# Replacements in an antibody Fv directed at a DUF6284 family protein

Target, a DUF6284 family protein from Micromonosporaceae: MGKVPLHSLDLGQEPSINDLAAIEREWPLIEAELAVLDAEIALIYAADRGGPSPLDWRRLRRAEARVTRVAAELAARPVAWKAVA

Starting Fv: VH: QVQLVQSGAEVKKPGSSVKVSCKASGGSPRPLFIGWVRQAPGQGLEWVGSVFRGINIANYARKFQGRVTITADKSSNIAYMELTSLRFEDTAVYYCAREKFSDSEDPDDSYAEYLDVWGQGTTVTVSS VL: QSALTQPPSASGSPGQSVTISCTGTYNDVGDYNSVSWYQQHAGKVPKLMIFEVTKRASGVPDRFSGSKSGNTASLTVSGLQAEDEADYYCSSIDDASVSLVFGGGTKLTVL

Computed backbone of the complex, before any changes:
């Protein structure tokens, strides 16, 4: 599976330059959310097999922390690099 | 921002059960971990356990395993803590709280769990 | 599983500094920046003050500071004010047991 953002899969026509820029900005968040999904799957398997290990819980907690941080970074606009006089 | 509103005070007999609710409202739609902390009269804070609301799986302090069930109803944004086989020692204020985690690019630097938003508390009194 | 040890009380006069210690083990205090501090006024809900050992929560004055050395974390309250009179709890995650643990609490009295 390539690194295509999930929300872009619904377009149905060629993406614009703005669509491509939006995909690039959102890709780190999509990767972080996929890591949460992977950790959730691991917890589900562990629950069926005697319960999650400390490592399983740590992976989920770290994945959720990363989603929170990346989402906050996306909400904060980058300060333009100092303009050359 | 996020607020946690808990169900009202309960008076229970020994040997019975209590179920306390914690509803998240306002702010971001994703308080994904809800923790429960209790405080007996004149005593300190004691972590009971937490639930990951995404898949409704809980982790419990060893002291409470076998007597506590912590769950989440994803559709209603409500988490629950049920404590069974109540004893007089279970008399306490029970708080729910949003659990947050530190993410560090260097895992040797930060790895923290902390409770940044607290519910108002639910007093549970076990009395005969 | 592991208890965090705090002194049961501390005191200081207005304007002074007071330091409250929180001693644990390598696995809960020493290895990572895992310690948080909570303030609780009588009859009120706890409030997060410090997380990741040194970081102040939103709205917390900079006269509250945190540090650690070895297996001991410390909360320092400088410029002590009457409203600082409260109970203070440290907490950390015990990675081995995947549990959040609290210290026993320190009653800070402003003289």
């Amino acid at each position: 599976m390539g690194k295509v953002p999930l929300h872009s899969l619904d377009l149905g026509q060629e993406p614009s330059i703005n669509d491509l820029a939006a995909i690039e900005r959102e890709w780190p968040l999509i990767e972080a959310e996929l890591a949460v999904l992977d950790a959730e799957i691991a917890l589900i398997y562990a629950a069926d097999r005697g319960g999650p290990s400390p490592l399983d819980w740590r992976r989920l907690r770290r994945a959720e922390a990363r989603v929170t941080r990346v989402a906050a970074e996306l909400a904060a606009r980058p300060v333009a690099w100092k303009a050359v006089a | 921002q996020v607020q946690l509103v808990q169900s009202g005070a309960e008076v229970k007999k020994p040997g019975s059960s209590v179920k306390v609710s914690c509803k998240a409202s306002g702010g971001s739609p994703r308080p994904l971990f809800i923790g429960w902390v209790r405080q007996a009269p004149g005593q300190g804070l004691e972590w009971v356990g937490s639930v990951f609301r995404g898949i409704n799986i809980a982790n419990y302090a060893r002291k409470f395993q076998g007597r506590v069930t912590i769950t989440a109803d994803k559709s209603s944004n409500i988490a629950y803590m049920e404590l069974t086989s109540l004893r007089f020692e279970d008399t306490a204020v029970y708080y729910c709280a949003r659990e947050k985690f530190s993410d560090s690019e260097d895992p040797d630097d930060s790895y923290a769990e902390y409770l940044d938003v607290w519910g108002q508390g639910t007093t549970v009194t076990v009395s005969s | 599983q592991s208890a965090l040890t705090q002194p049961p009380s501390a005191s200081g006069s207005p304007g002074q500094s007071v330091t409250i210690s929180c001693t644990g083990t390598y696995n809960d205090v020493g290895d990572y920046n895992s310690v948080s501090w909570y303030q609780q006024h009588a009859g009120k809900v706890p409030k997060l003050m410090i997380f990741e050992v040194t970081k102040r929560a939103s709205g917390v004055p900079d006269r509250f500071s945190g540090s650690k050395s070895g297996n001991t974390a410390s909360l320092t309250v400088s410029g002590l004010q009457a409203e600082d009179e409260a109970d203070y709890y440290c907490s950390s995650i015990d990675d081995a047991s995947v549990s959040l643990v609290f210290g026993g609490g320190t009653k800070l009295t402003v003289l």

The site was mostly helical. It combined nonpolar residues (including Leu43, Ile44, Pro52, Pro54, Trp57, Leu60 and Ala65), basic ones (Arg58, Arg61, Arg62, Arg66 and Arg69) and acidic ones (Glu40, Glu64 and Glu73).

All structures and binding effects described here were computed, not measured. H: and L: mark the antibody's heavy and light chains, each numbered sequentially, and unprefixed residues belong to the target. Each mutant was made from, and compared with, the best design so far, called the parent.

## 1. L:I93E

L:Ile93, in CDR-L3, had no assignable contacts because the starting Fv could not be placed reliably on the target. With L:I93E, predicted binding went up, and the mutant became the parent. L:Glu93 formed a salt bridge with Arg61, suggesting that a carboxylate helped anchor the loop against the basic helix.

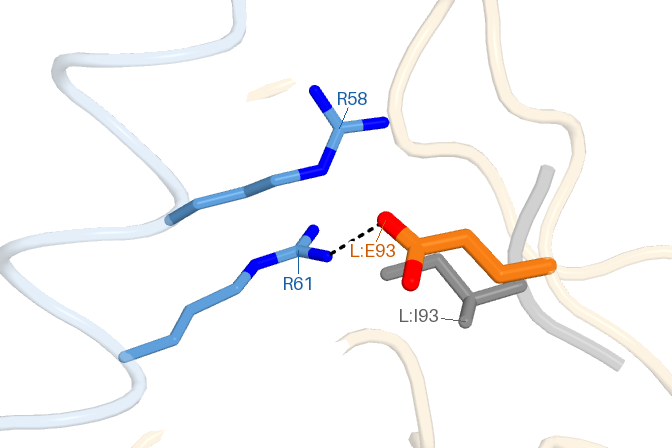
L:I93E near Arg58 and Arg61, with the old side chain gray, the new one orange and target residues blue. The close-ups each come from a single predicted structure, whose polar contacts are dashed; the text follows the consensus of the predictions, so the two can differ.

## 2. H:F33L, H:G54N

H:Phe33 (CDR-H1) lay against Leu60, Arg61 and Glu64, while H:Gly54 (CDR-H2) grazed Glu40. Once both replacements were introduced, the Fv became a far weaker predicted binder, and the parent was kept. No reliable pose remained. Leucine may have covered the helix less well than the aromatic ring, although neither replacement was isolated.

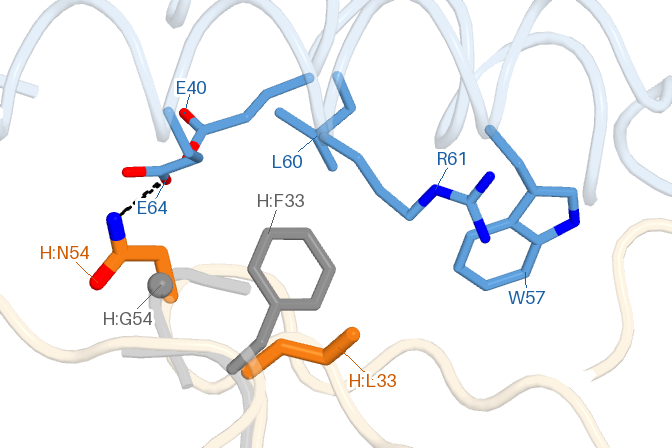
H:F33L and H:G54N with Glu40, Leu60, Arg61 and Glu64.

## 3. H:I57Y, H:A58V, H:E113V

In CDR-H2, H:Ile57 contacted Leu43 and Trp57, and H:Ala58 brushed Trp57. H:Glu113 (CDR-H3) formed a salt bridge with Arg61. Between mutant and parent, the predicted advantage went to the parent. The mutant's placement was uncertain, so contacts could not explain the loss.

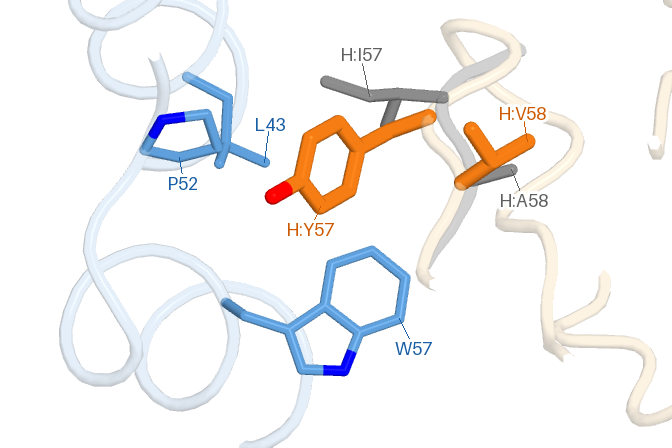
H:I57Y and H:A58V with Leu43, Pro52 and Trp57.

## 4. H:F52S, H:I55T, L:V98I

In CDR-H2, H:Phe52 contacted Glu40, Leu60 and Glu64, and H:Ile55 met Glu40 and Ile44. L:Val98 (CDR-L3) rested on Pro54. With these replacements, computed binding went down, and the parent stood. The mutant had no dependable pose, possibly because CDR-H2 traded nonpolar surface for hydroxyl groups that are costly to bury.

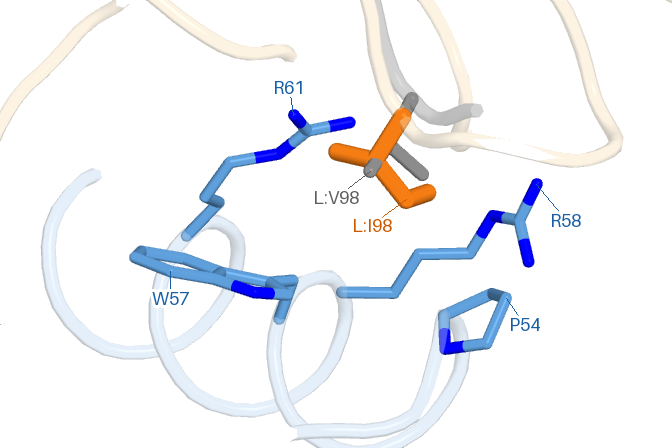
L:V98I with Pro54, Trp57, Arg58 and Arg61.

## 5. H:I57F, H:S104G, L:D95W

H:Ile57 touched Leu43 and Trp57, while H:Ser104 (CDR-H3) and L:Asp95 (CDR-L3) made backbone hydrogen bonds to Arg62 and Arg58, respectively. Once all three were replaced, the Fv was modelled as a weaker binder and was set aside.

H:Phe57 additionally reached Pro52, L:Trp95 kept the hydrogen bond while leaning on Arg58, and H:Arg30 paired with Glu64. However, H:Gly104 made no lasting contact and H:Tyr111 left Arg58, losses that may have outweighed the gains.

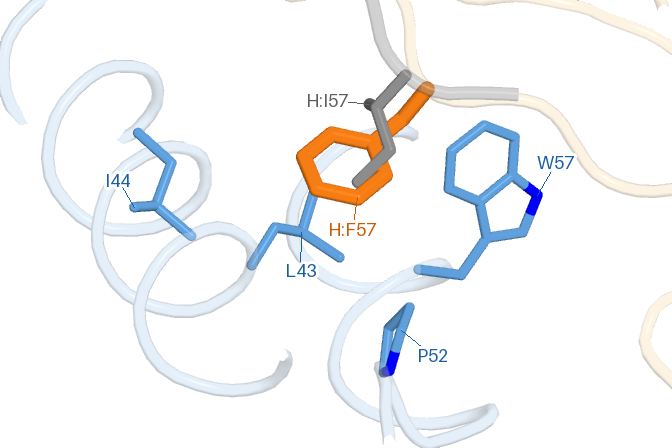
H:I57F with Leu43, Ile44, Pro52 and Trp57.

## 6. H:I57M

H:Ile57, lying against Leu43 and Trp57, was replaced alone. Against the parent, the mutant held the predicted advantage and was carried forward. H:Met57 contacted Leu43 and Pro52. Its flexible, unbranched side chain probably fitted this nonpolar patch better than β-branched isoleucine.

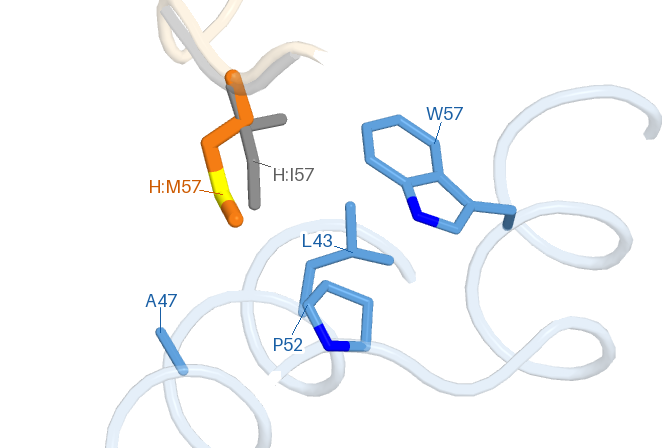
H:I57M with Leu43, Ala47, Pro52 and Trp57.

## 7. H:D103I, L:D95V, L:V98A

H:Asp103 (CDR-H3) touched Ala65 and Arg66 and formed a salt bridge with Arg69. L:Asp95 made a backbone hydrogen bond to Arg58. L:Val98 made one to Arg61 and contacted Pro54, Trp57, Arg58 and Arg61. Predicted binding went up with these replacements, and all three were retained.

H:Ile103 lay along Arg62, Ala65 and Arg66, with a backbone hydrogen bond to Arg69. L:Val95 rested against Arg58, and L:Ala98 kept the Pro54 contact and the bond to Arg61. Nonpolar side chains plausibly suited the arginines' aliphatic stems, although no single replacement could be credited.

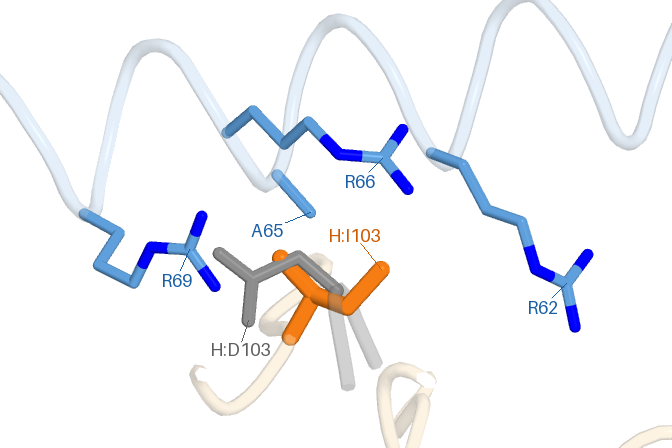
H:D103I with Arg62, Ala65, Arg66 and Arg69.

## 8. H:S50Y, H:I103W, L:A98F

H:Ser50 (CDR-H2) only skimmed Arg61. H:Ile103 engaged Arg62, Ala65, Arg66 and Arg69, and L:Ala98 met Pro54 and Arg61. Once the aromatics were introduced, the Fv became a far weaker predicted binder, and the parent remained. The mutant could not be placed reliably, perhaps because the combined bulk held the loops off the helix.

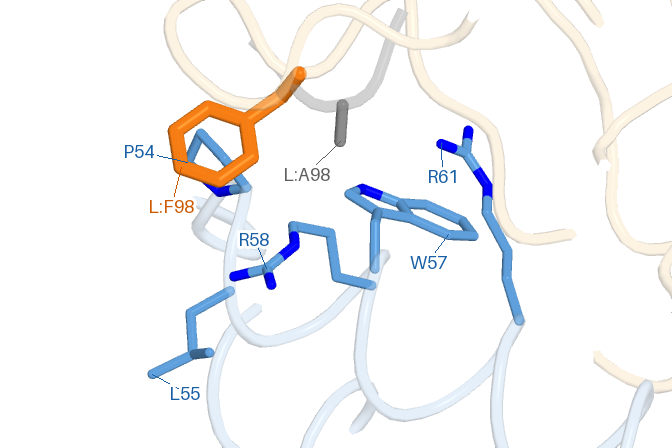
L:A98F, overlaid on the parent's pose, with Pro54, Trp57, Arg58 and Arg61.

## 9. L:V95L, L:S97V

In CDR-L3, L:Val95 rested against Arg58 and L:Ser97 grazed Pro54. The predicted comparison favored the parent over this mutant. L:Leu95 only brushed Pro54 and Arg58, and L:Val97 remained marginal at Pro54. Looser packing against Arg58 may have contributed.

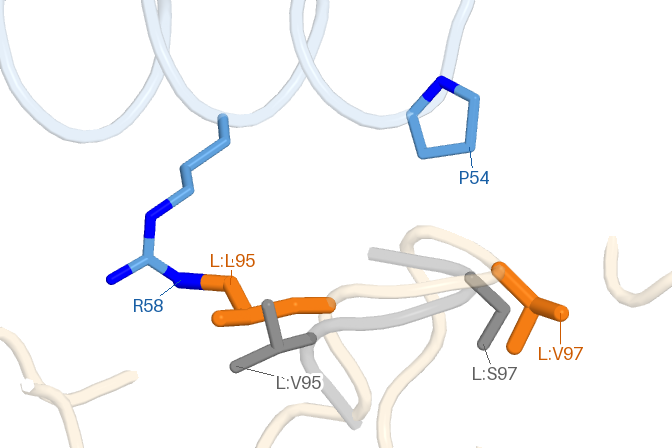
L:V95L and L:S97V with Pro54 and Arg58.

## 10. H:D109L, H:E113R

In CDR-H3, H:Asp109 lightly touched Arg66, and H:Glu113 paired with Arg61. With both replaced, computed binding stayed about level, and the parent was kept.

H:Leu109 made no persistent contact, and H:Arg113 lay against Arg61 despite their like charges. The L:Glu93–Arg62 salt bridge and L:Ala98–Arg61 hydrogen bond disappeared. Arg61 gained a hydrogen bond with H:Asn59 and a salt bridge with H:Glu99, which may have compensated.

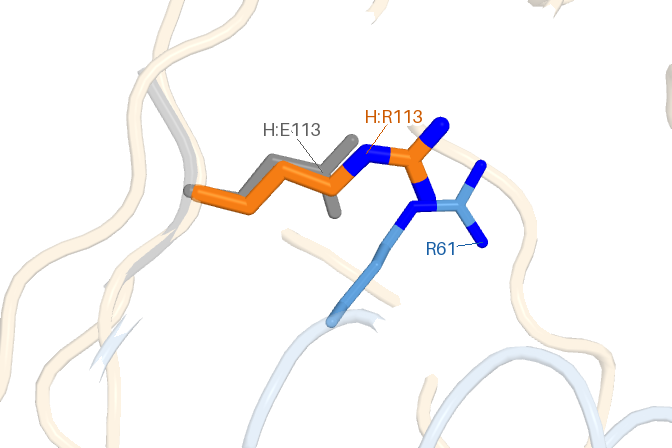
H:E113R with Arg61.

## 11. H:R30S, L:E93L, L:A98V

H:Arg30 (CDR-H1) had no stable contact, L:Glu93 paired with Arg62 in this parent, and L:Ala98 met Pro54 and Arg61. Once these were replaced, the Fv was predicted to bind far more weakly and was discarded. No trustworthy pose emerged. Loss of the carboxylate was a likely contributor, given mutant 1, but was not isolated here.

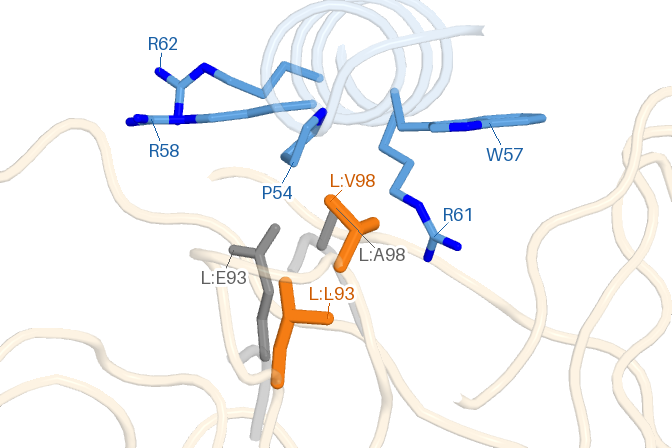
L:A98V and L:E93L with Pro54, Arg58, Arg61 and Arg62.

## 12. H:F52A, H:G54R

H:Phe52 contacted Glu40, Trp57 and Leu60, while H:Gly54 had no consistent partner. Relative to the parent, the predicted advantage went to the mutant, which succeeded it.

H:Arg54 formed salt bridges with Glu40 and Glu64, and H:Ala52 retained only Trp57. Nearby, H:Phe33 gained contact with Glu64 and H:Met57 with Ile44. Arginine probably complemented the acidic pair, and alanine may have made room for it, but their effects were not separated.

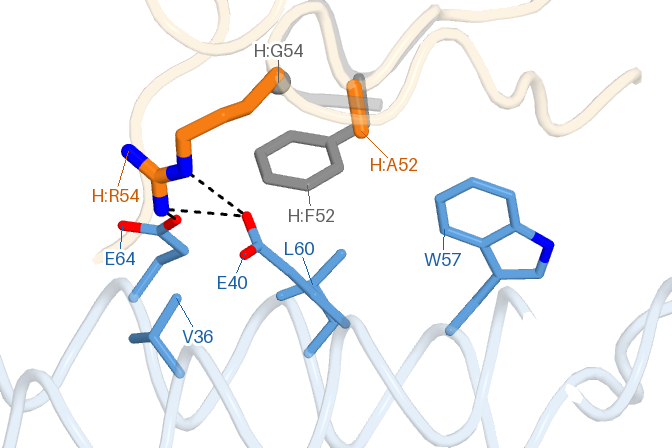
H:F52A and H:G54R with Glu40, Trp57, Leu60 and Glu64.

## 13. H:E113N

H:Glu113, a salt-bridge partner of Arg61, was replaced alone. Predicted binding stayed roughly unchanged, and the parent was retained. H:Asn113 scarcely reached Arg61, and L:Glu93 exchanged Arg62 for Arg58. The bridge from H:Glu113 therefore appeared dispensable.

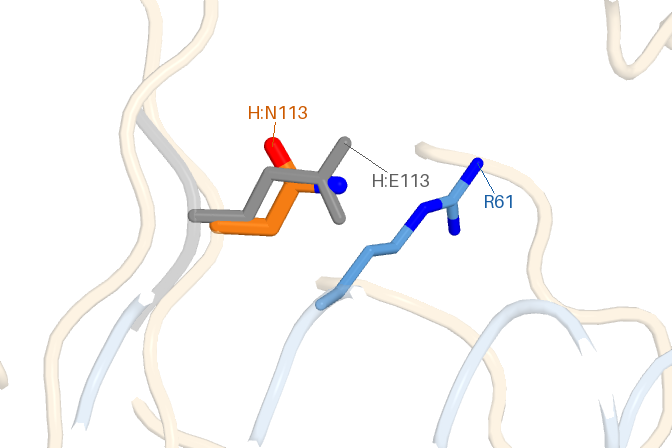
H:E113N with Arg61.

## 14. H:I55L, H:Y111I, L:V95T

H:Ile55 contacted Glu40, Leu43 and Ile44, and L:Val95 touched Arg58. H:Tyr111 (CDR-H3) lay against Arg61 and Arg62, hydrogen-bonding to the former. Once the replacements were introduced, the Fv became a weaker predicted binder and was not kept.

H:Leu55 and L:Thr95 preserved those partners, but H:Ile111 retained only Arg62. Losing tyrosine's hold on Arg61 may have mattered, as may the lost H:Met57–Ile44 contact and L:Glu93–Arg62 bridge.

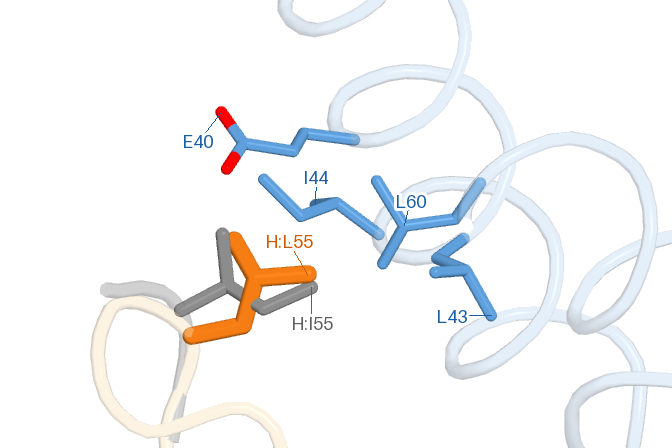
H:I55L with Glu40, Leu43, Ile44 and Leu60.

## 15. H:E113P, L:S97D, L:A98I

H:Glu113 paired with Arg61, and L:Ser97 skimmed Pro54. L:Ala98 touched Pro54 and Arg58, with a backbone hydrogen bond to Arg61. Mutant and parent were about tied in predicted binding, so the parent stood.

H:Pro113 rested on Arg61, L:Asp97 had no stable partner, and L:Ile98 added Trp57. New hydrogen bonds (H:Lys100–Thr68 and H:Tyr111–Arg62) may have offset losses that included the L:Glu93–Arg62 bridge.

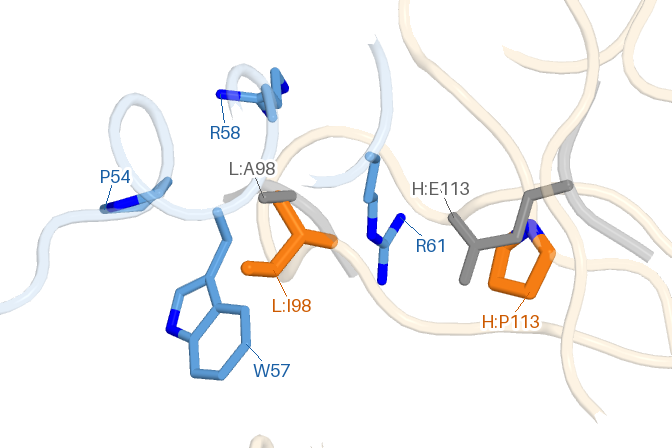
L:A98I and H:E113P with Pro54, Trp57, Arg58 and Arg61.

## 16. H:D108P

H:Asp108 (CDR-H3) made no sustained contact. With H:D108P, computed binding stayed about the same, and the parent was kept. H:Ile103 gained contact with Arg69, but H:Pro108 also lay off the interface, which probably explained the tolerance.

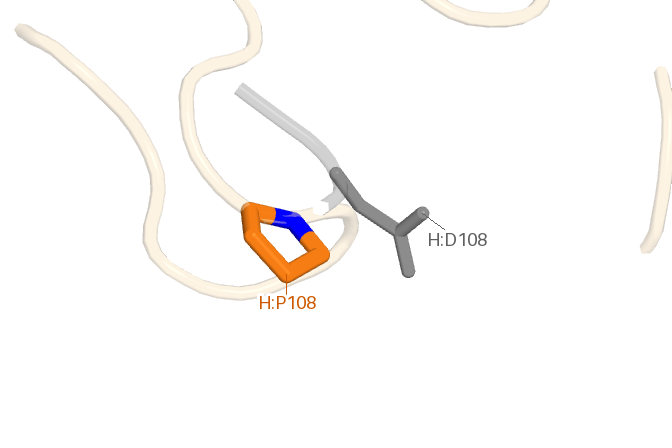
H:D108P, with no target residue close enough to be drawn.

## Final design and target preferences

The best design was mutant 12: VH: QVQLVQSGAEVKKPGSSVKVSCKASGGSPRPLFIGWVRQAPGQGLEWVGSVARRINMANYARKFQGRVTITADKSSNIAYMELTSLRFEDTAVYYCAREKFSISEDPDDSYAEYLDVWGQGTTVTVSS VL: QSALTQPPSASGSPGQSVTISCTGTYNDVGDYNSVSWYQQHAGKVPKLMIFEVTKRASGVPDRFSGSKSGNTASLTVSGLQAEDEADYYCSSEDVASASLVFGGGTKLTVL

It carried H:F52A, H:G54R, H:I57M, H:D103I, L:I93E, L:D95V and L:V98A. Its predicted binding was far better than that of the starting Fv, and its interface was modelled with moderate confidence.

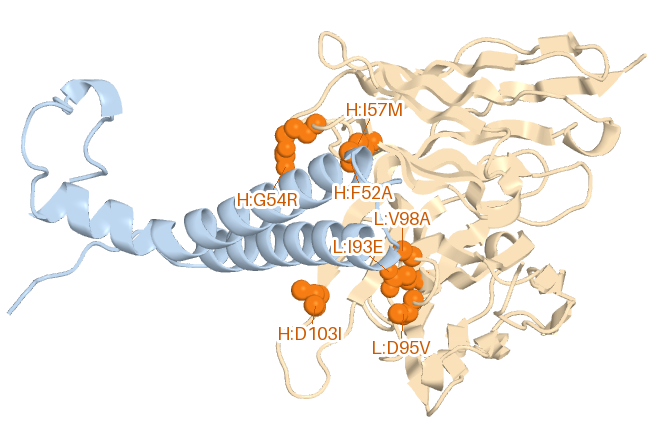
The final complex, with the target pale blue, the Fv pale orange and side chains differing from the start as orange spheres.

The predictions favored selective charge pairing: L:Glu93 beside Arg61 and Arg62, and H:Arg54, accompanied by the small H:Ala52, beside Glu40 and Glu64. Elsewhere they favored nonpolar packing, with flexible H:Met57 and aliphatic H:Ile55 on the Leu43–Ile44 patch, H:Ile103 along Ala65 and Arg66, and compact L:Val95 and L:Ala98 near Arg58. The aromatic H:Phe33, H:Phe101 and H:Tyr111 covered the helix from Leu60 to Ala65. Only the gains from L:I93E and H:I57M were established individually, and the acids H:Asp108 and H:Glu113 appeared replaceable.

The predictions disfavored combinations that removed L:Glu93, H:Phe33 or H:Tyr111, put small polar residues at H:52 and H:55, or introduced bulky aromatics at H:50, H:57, H:103, L:95 or L:98.